A phenylalanine on one helix of the target, a DUF982 domain-containing protein from Phyllobacteriaceae, offered a hydrophobic surface beside the open edge of a β-strand. A 90-residue minibinder was designed against this site. All structures and binding effects described here were predicted by computation, and none was measured in the laboratory.

Target sequence: MRERIVSAAIQYQGVTISLPLPARHAQVLHCAEQFLPEQALPTVCQGFLTSEGRFVNRVQARQIAFVAGQEPKTTGNERDLFSEDLW

Starting binder: MSKKEILKRIIETLLEKKIPAIIMIKPDSDDIIILLFFNLKGKSPYTISSATMVIFIYKDENGEIKYEIVEPNKEEAKEIAEELYKLLSQ

Predicted complex (target, then binder):
Amino acid sequence: MRERIVSAAIQYQGVTISLPLPARHAQVLHCAEQFLPEQALPTVCQGFLTSEGRFVNRVQARQIAFVAGQEPKTTGNERDLFSEDLW
Amino acid sequence: MSKKEILKRIIETLLEKKIPAIIMIKPDSDDIIILLFFNLKGKSPYTISSATMVIFIYKDENGEIKYEIVEPNKEEAKEIAEELYKLLSQ
Repeated sequence: MRERIVSAAIQYQGVTISLPLPARHAQVLHCAEQFLPEQALPTVCQGFLTSEGRFVNRVQARQIAFVAGQEPKTTGNERDLFSEDLW
Repeated sequence: MSKKEILKRIIETLLEKKIPAIIMIKPDSDDIIILLFFNLKGKSPYTISSATMVIFIYKDENGEIKYEIVEPNKEEAKEIAEELYKLLSQ
């Protein structure tokens, strides 16, 4: 079975925080801010969890979703994956 | 200790000790699944068998917050598990 995009996530210093579907990055960030040091969440922390239990950035995620046949839309740009592209 | 405070202390410990981890939070549920991965190889974050250590936080029948720490058979995880166990036992 091919690796697939599972959920929106953020990663800070090796710790990945995610919420189950249908959560988007706004909800993940709001949740994570309650537990992480202030000013810990730059935009580059945002990405996705995969079915193989790893965190990937938006560029990697778009390629993974495409190869897995998840048929991502283009709501932002054609390079980065946004959660709105899949759910 | 509240669920939010328990989770915050766990995350602070993971960051301080530079332990890679995946944390799945269910904000509208009594269950929080915290998956710690020390020797990862392409496994789903929802699969207990893929983690070196798993912490389940849940609310029991009486509404009390409970936690369980499950240690896989990895010697390297013992010190971390003992430290987290102490934190969660307060």

In the starting model, the binder's first helix met target F35 through K4, L7 and I11, and target Y12, V15 and P37 through L15. Its first strand paired with the target, binder A21, I23 and I25 forming backbone hydrogen bonds along target G14, T16 and S18. Each trial made substitutions in the binder and was compared with the baseline, the best design up to that point.

Trial 1 combined K8M and P45D. K8, in the first helix, had grazed target Q34 and F35, while loop residue P45 had no stable contact. The variant was predicted to be a much weaker binder than the baseline and was rejected. It could not be placed reliably on the target, so contacts offered no explanation, although losing a proline may have loosened the loop.

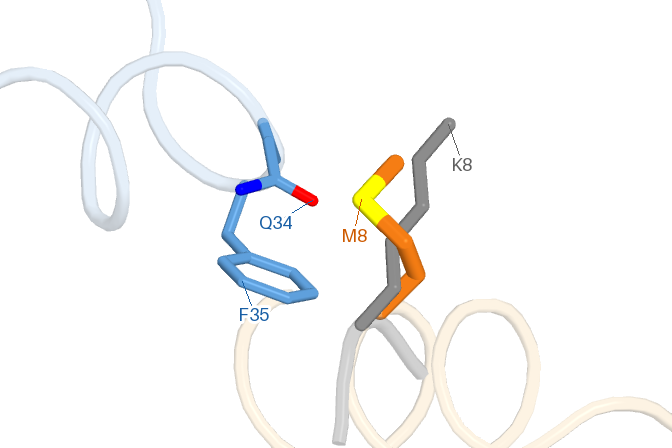
K8M beside target Q34 and F35, with the old side chain in gray, the new one in orange and target residues in blue. These views use one predicted model apiece and draw its polar contacts as dashes; the text counts only contacts that most of the models share.

Trial 2 introduced M24L and I48F. M24, in the first strand, had rested against target S18, and loop residue I48 had no lasting partner. The predicted result was improved binding, and both were kept. L24 only brushed target S18 and L49, and binder I25 lost target L19, but F48 lay across target S51, E52 and G53, with a backbone hydrogen bond to E52. This added patch plausibly explained the gain, though neither substitution was tested alone.

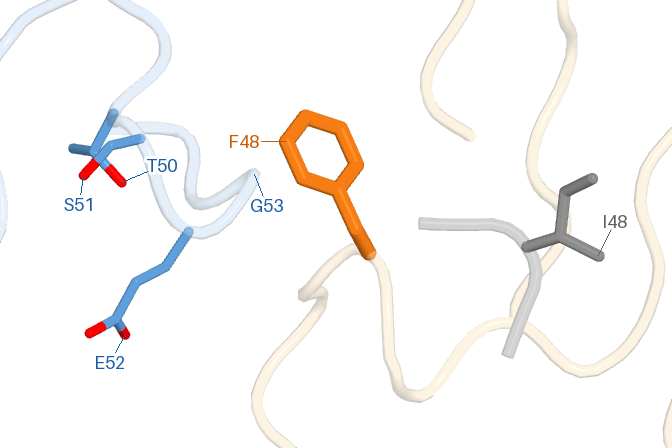
I48F near target T50, S51, E52 and G53, with the old binder superposed on the new pose.

Trial 3 paired K26Q with Y58W. K26, in the first strand, had lightly touched target P20, whereas Y58, in the third strand, made no steady contact. Predicted affinity stood above that of the baseline, and both were carried forward. Q26 still only skimmed target P20, W58 found no partner, and binder L15 lost target P37, so the contacts did not explain the improvement.

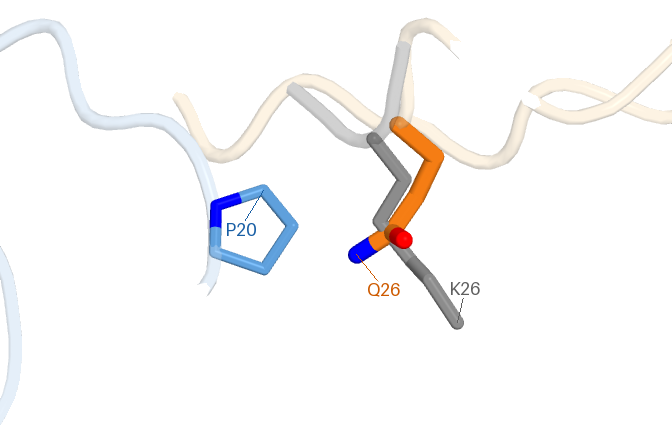
K26Q beside target P20.

Trial 4 made I22V and I23M in the pairing strand. The side chain of I22 had contacted target L49 and G53, and that of I23 target V15 and I17. With these in place, modelled binding was weaker, and the baseline was retained. V22 met target T16 and L49, while M23 kept its contacts and reached target F35. Binder I25 gained target L19 and F35, but K4 lost its hydrogen bond to target Q34. New contacts thus did not guarantee a gain; methionine may have braced the strand less well than β-branched isoleucine.

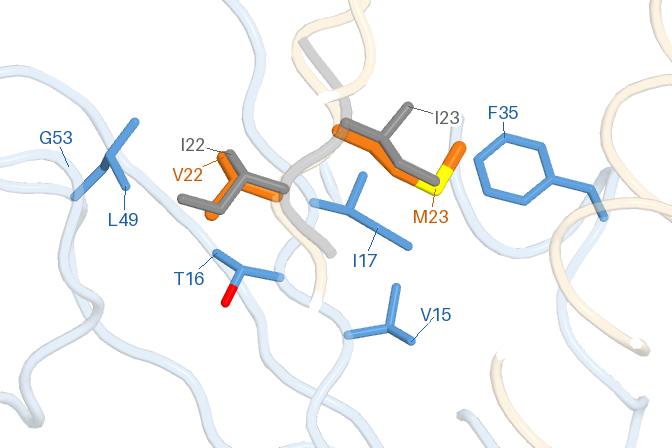
I22V and I23M among target V15, T16, I17, F35, L49 and G53.

Trial 5 tested L15K with I25L. L15 had lain against target V15, and I25 had touched target C31 while hydrogen-bonding to the S18 backbone. Computed affinity came out far behind the baseline, and the pair was discarded. No dependable pose emerged. A charge at a hydrophobic contact, or altered branching in the strand, could have been responsible.

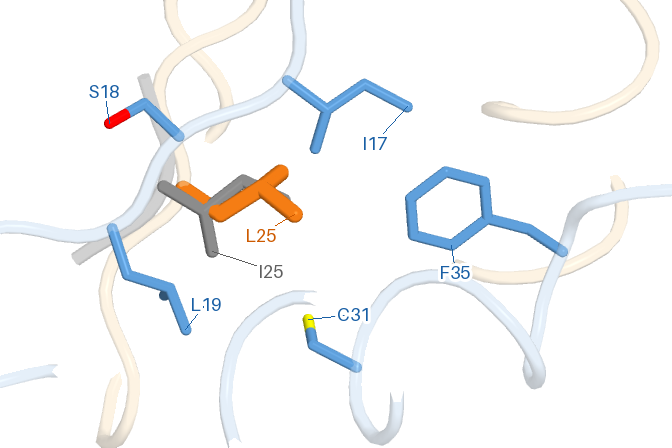
I25L near target I17, S18, L19, C31 and F35.

Trial 6 combined Q26F and S44A. Q26 had been in marginal contact with target P20, and loop residue S44 had no regular partner. The predicted association was stronger than in the baseline, and both were adopted. F26 settled against target P20, binder L15 regained target P37, and A44 made no stable contact. Aromatic rings stack well against proline, which made F26 the likelier contributor, although it was not isolated.

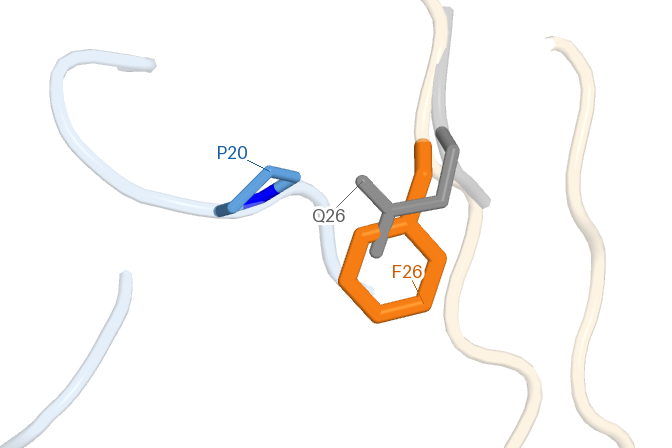
Q26F beside target P20.

Trial 7 introduced L14I and F48I. L14, in the first helix, had grazed target V15, and F48 had covered target S51 to G53. The variant was predicted to bind about as well as the baseline and was not adopted. I14 made fuller contact with target V15, while I48 lost the loop contacts. Either the two effects offset each other, or the ring mattered less than its contacts suggested.

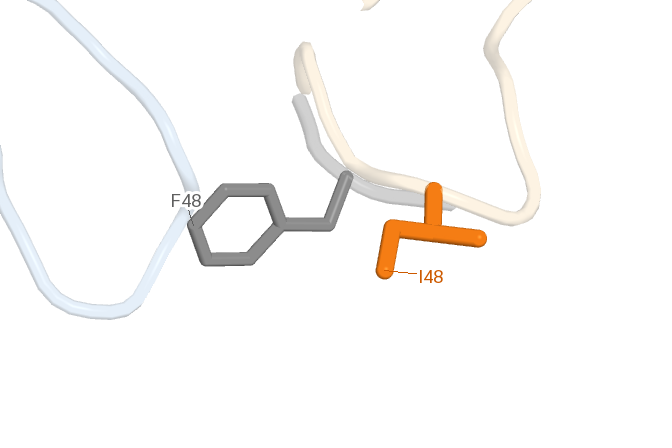
F48I, with the old binder superposed on the new pose and no target residue near enough to draw.

Trial 8 paired L7K with I23V. L7 had rested on target F35, and I23 on target V15 and I17. The prediction was much poorer binding, and neither was kept. K7 still reached target F35, and V23 preserved the backbone hydrogen bonds but lost both side-chain contacts. Valine was probably too short for this space, and lysine may have put a charge too near the aromatic ring.

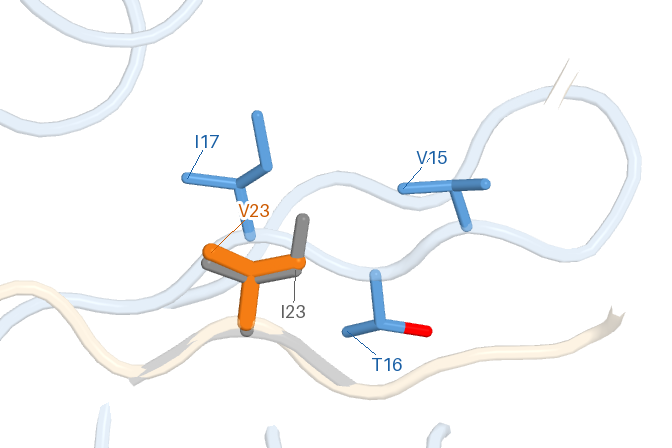
I23V next to target V15, T16 and I17.

Trial 9 made K4R and L15K in the first helix. K4 had hydrogen-bonded to target Q34 and leaned on Q34 and F35, while L15 had contacted target Y12, V15 and P37. Predicted affinity fell far below that of the baseline, which was retained. The binder had no reliable placement. Because L15K was shared with trial 5, a charge in this hydrophobic patch was the more likely cause.

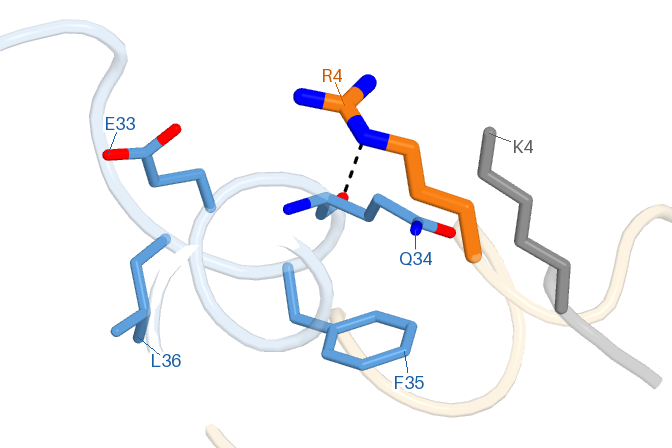
K4R near target E33, Q34, F35 and L36.

Trial 10 tested I22T alone. In the baseline, this strand residue only skirted target T16, L49 and G53. With threonine in place, modelled binding was stronger, and the variant became the baseline. T22 sat closely against target T16 and L49, and binder T47 gained contact with target E52. Threonine retains the β-branching that suits a strand. Similarly sized valine had reached the same partners in trial 4 without a net gain, so either the hydroxyl helped or I23M had masked a benefit of smaller size.

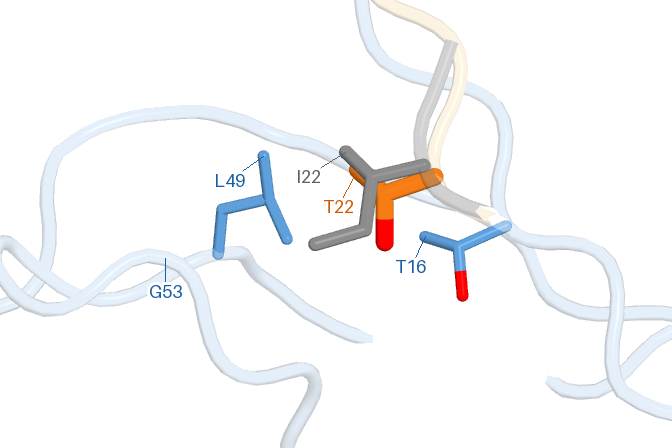
I22T among target T16, L49 and G53.

Trial 11 examined K8R alone, at a helix position where lysine now lay against target F35. Computed affinity came out roughly even with the baseline, and K8 was kept. R8 maintained that contact and added a hydrogen bond to the backbone of target Q34. Such a bond, if exposed, may bring little because it replaces bonds to water.

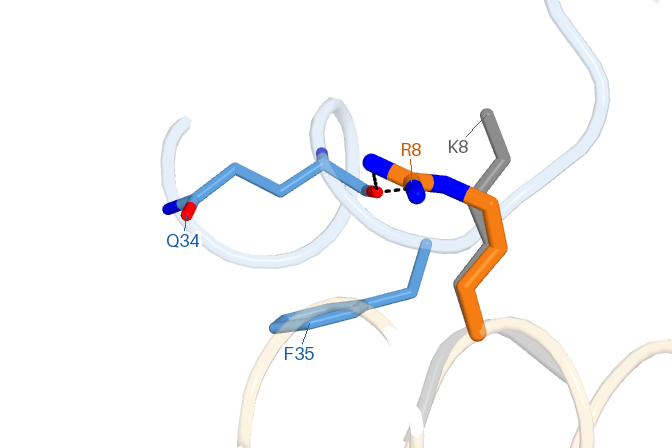
K8R beside target Q34 and F35.

Trial 12 combined the loop substitutions T47G and P72R. T47 had touched target E52, whereas P72 had no steady contact. The predicted interaction was far weaker than in the baseline, and both were rejected. Neither new residue engaged the target. Binder L24 gained target S18, but F48 lost its hydrogen bond to target E52, I23 lost target I17, and P27 lost target P20. Glycine may have made the contacting loop too flexible.

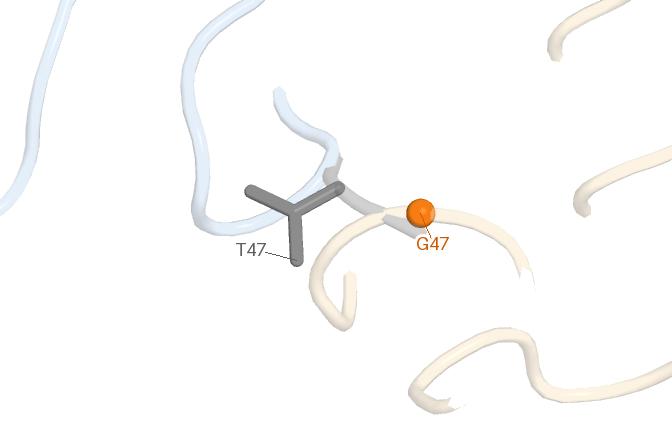
T47G in trial 12, with the old binder superposed on the new pose and no target residue within drawing range.

Trial 13 paired T47G with L40K, replacing the threonine that met target E52 and a loop leucine with no lasting contact. This variant was predicted to be a much weaker binder and was set aside. Neither G47 nor K40 held the target, and binder F48 lost target S51 and E52, including the hydrogen bond. A similar loss with different accompanying substitutions pointed to T47 as a support for this loop.

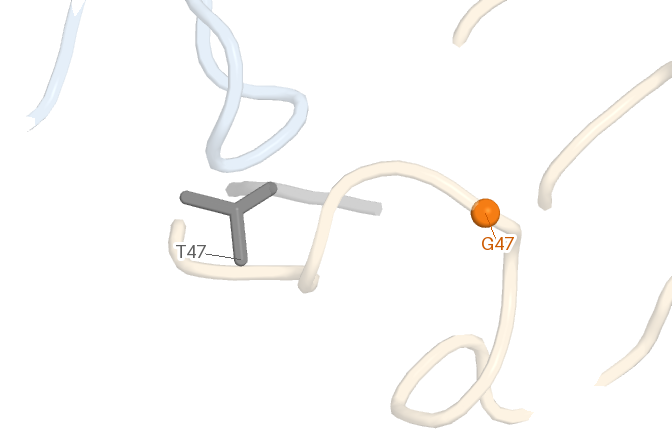
T47G in trial 13, with the old binder overlaid on the new pose and no target residue close enough to show.

Trial 14 introduced I25V and K59V. I25 had contacted target C31 and paired with target S18, while K59, in the third strand, had no regular partner. The computed outcome was poorer binding, leaving the baseline unchanged. V25 preserved both interactions and V59 made none; binder K4 recovered its hydrogen bond to target Q34, and F48 lost target S51. These small shifts did not clearly explain the decline.

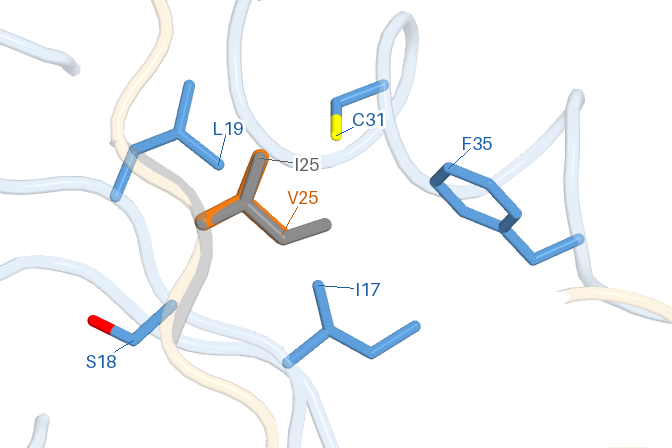
I25V near target I17, S18, L19, C31 and F35.

Trial 15 made L7F and F48M. L7 had lain against target F35, and F48 across target S51 to G53. Predicted affinity stood far below that of the baseline, and the pair was dropped. F7 still met target F35, but M48 disengaged. Binder L24 and I25 gained contacts around target S18 and L19, while K8, L15 and I23 lost target F35, P37 and I17, respectively. Since trial 7 had tolerated losing the ring at position 48, the bulkier F7 may have displaced the helix.

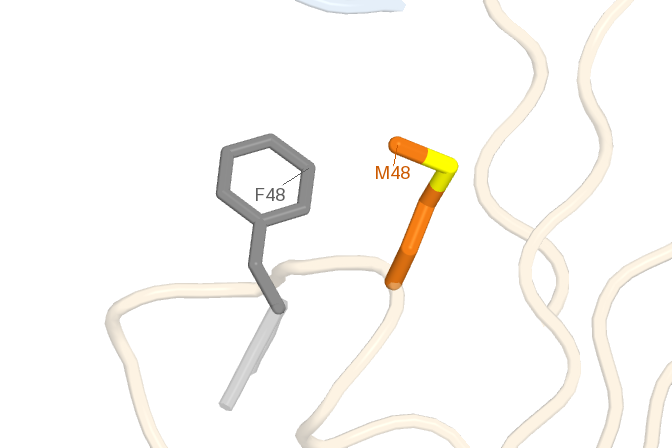
F48M, with the old binder superposed on the new pose and no target residue near enough to draw.

Trial 16 tested K8M with F48Y, replacing residues that had contacted target F35 and target S51 to G53, respectively. With both in place, modelled binding was about the same, and neither was adopted. M8 kept target F35, and Y48 kept target E52, G53 and the backbone hydrogen bond, though not S51. Both apparently preserved enough of the original shape. Tolerance of K8M here cast suspicion on P45D in trial 1, albeit on a different baseline.

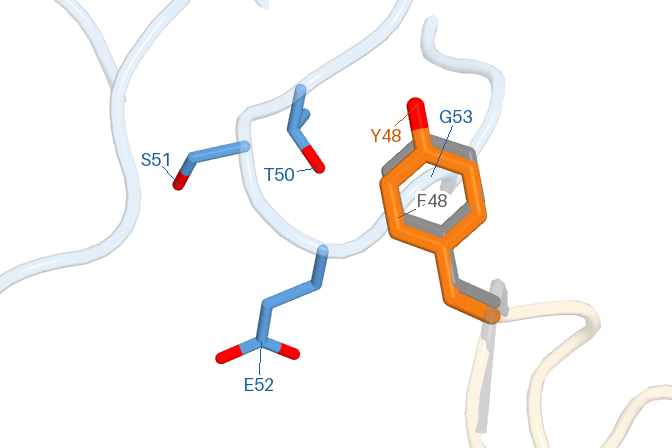
F48Y near target T50, S51, E52 and G53.

Trial 17 combined L15Y and L24V. L15 had nestled among target Y12, V15 and P37, while L24 had brushed target S18 and L49. Computed affinity came out far behind the baseline, and both were discarded. V24 remained peripheral, but Y15 left the hydrophobic patch to touch and hydrogen-bond with target Q13. Binder I23, P27 and T47 also lost contacts. Tyrosine was probably too large or polar for the leucine's place.

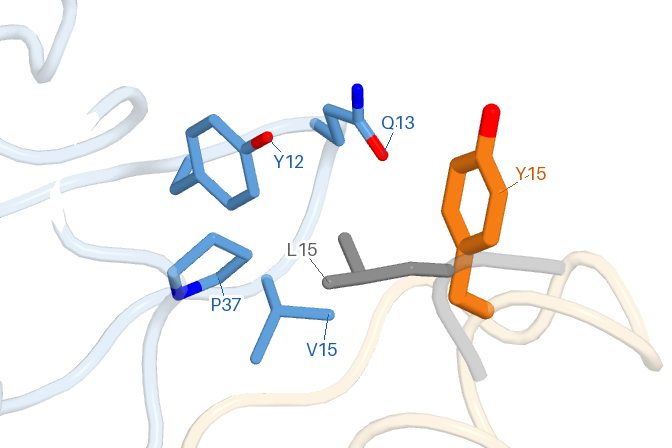
L15Y among target Y12, Q13, V15 and P37.

Trial 18 paired I19M with F48S, both in loops. I19 had grazed target G14 and V15, and F48 had spanned target S51 to G53. The predicted association was far weaker, and the baseline stood. M19 remained marginal, S48 made no stable contact, and binder I23 and T47 lost target I17 and E52, respectively. Small, polar serine may have supported the loop less well than isoleucine or an aromatic ring, though I19M could have contributed.

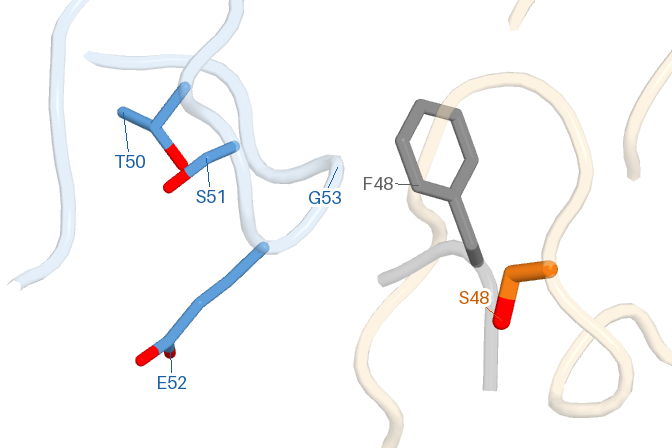
F48S near target T50, S51, E52 and G53.

Trial 19 introduced L15Y and A21E. L15 had contacted target Y12, V15 and P37, and A21 had formed backbone hydrogen bonds with target G14 and T16. The variant was predicted to bind much more weakly and was rejected. No credible pose was obtained. Tyrosine again came under suspicion, although a large charged residue at position 21 could also have disrupted strand pairing.

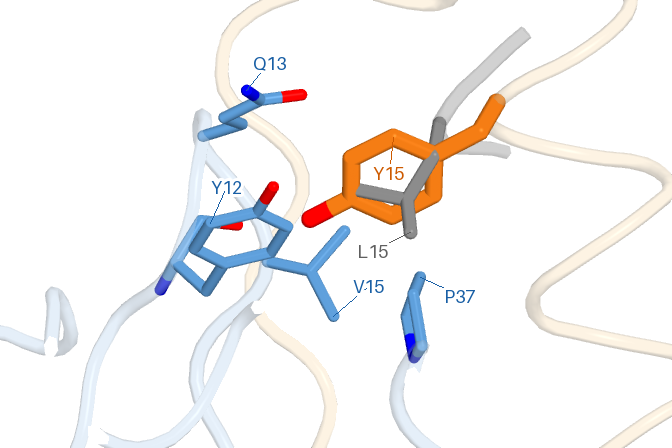
L15Y near target Y12, Q13, V15 and P37, with the variant superposed on the earlier design's pose.

The best design overall was that of trial 10, which carried I22T, M24L, Q26F (originally K26), S44A, I48F and Y58W. Its interface was modelled with confidence, and its predicted binding was far better than that of the starting design.

Final binder: MSKKEILKRIIETLLEKKIPATILIFPDSDDIIILLFFNLKGKAPYTFSSATMVIFIWKDENGEIKYEIVEPNKEEAKEIAEELYKLLSQ

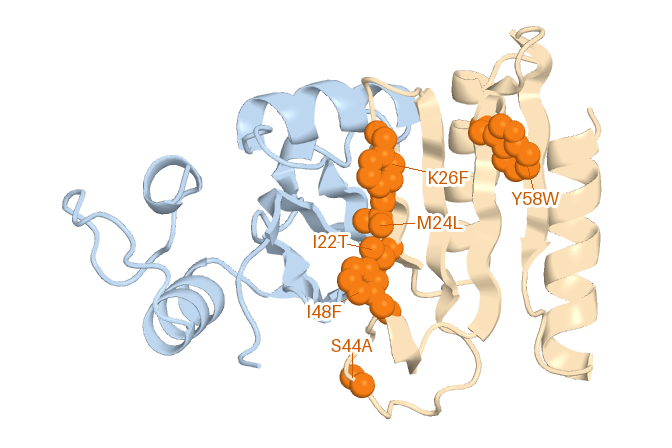
The final complex, with the target in pale blue, the binder in pale orange and side chains that differ from the start as orange spheres.

The predictions favored a binder strand paired with target G14, T16 and S18 through positions 21, 23 and 25, with alanine at the first and isoleucine at the other two, facing target V15, I17 and C31. Threonine was preferred at binder position 22, against target T16 and L49, and phenylalanine at 26, against target P20. On the binder helix, K4, L7, K8 and I11 covered target F35, with arginine or methionine tolerated at 8, and L15 filled the patch formed by target Y12, V15 and P37. The binder loop met target S51 to R54 through P45, T47 and F48. An aromatic ring at 48 preserved the contact, although isoleucine was tolerated alongside L14I.

The predictions disfavored lysine or tyrosine at binder position 15 and glycine at 47, each seen with two different accompanying substitutions. With less certainty, because each occurred in only one pair, they argued against charge or bulk at 7, replacing the isoleucines at 23 and 25, acidic residues at 21 or 45, and serine or methionine at 48. Overall, they favored closely fitting side chains around an intact strand pairing more than additional side-chain hydrogen bonds.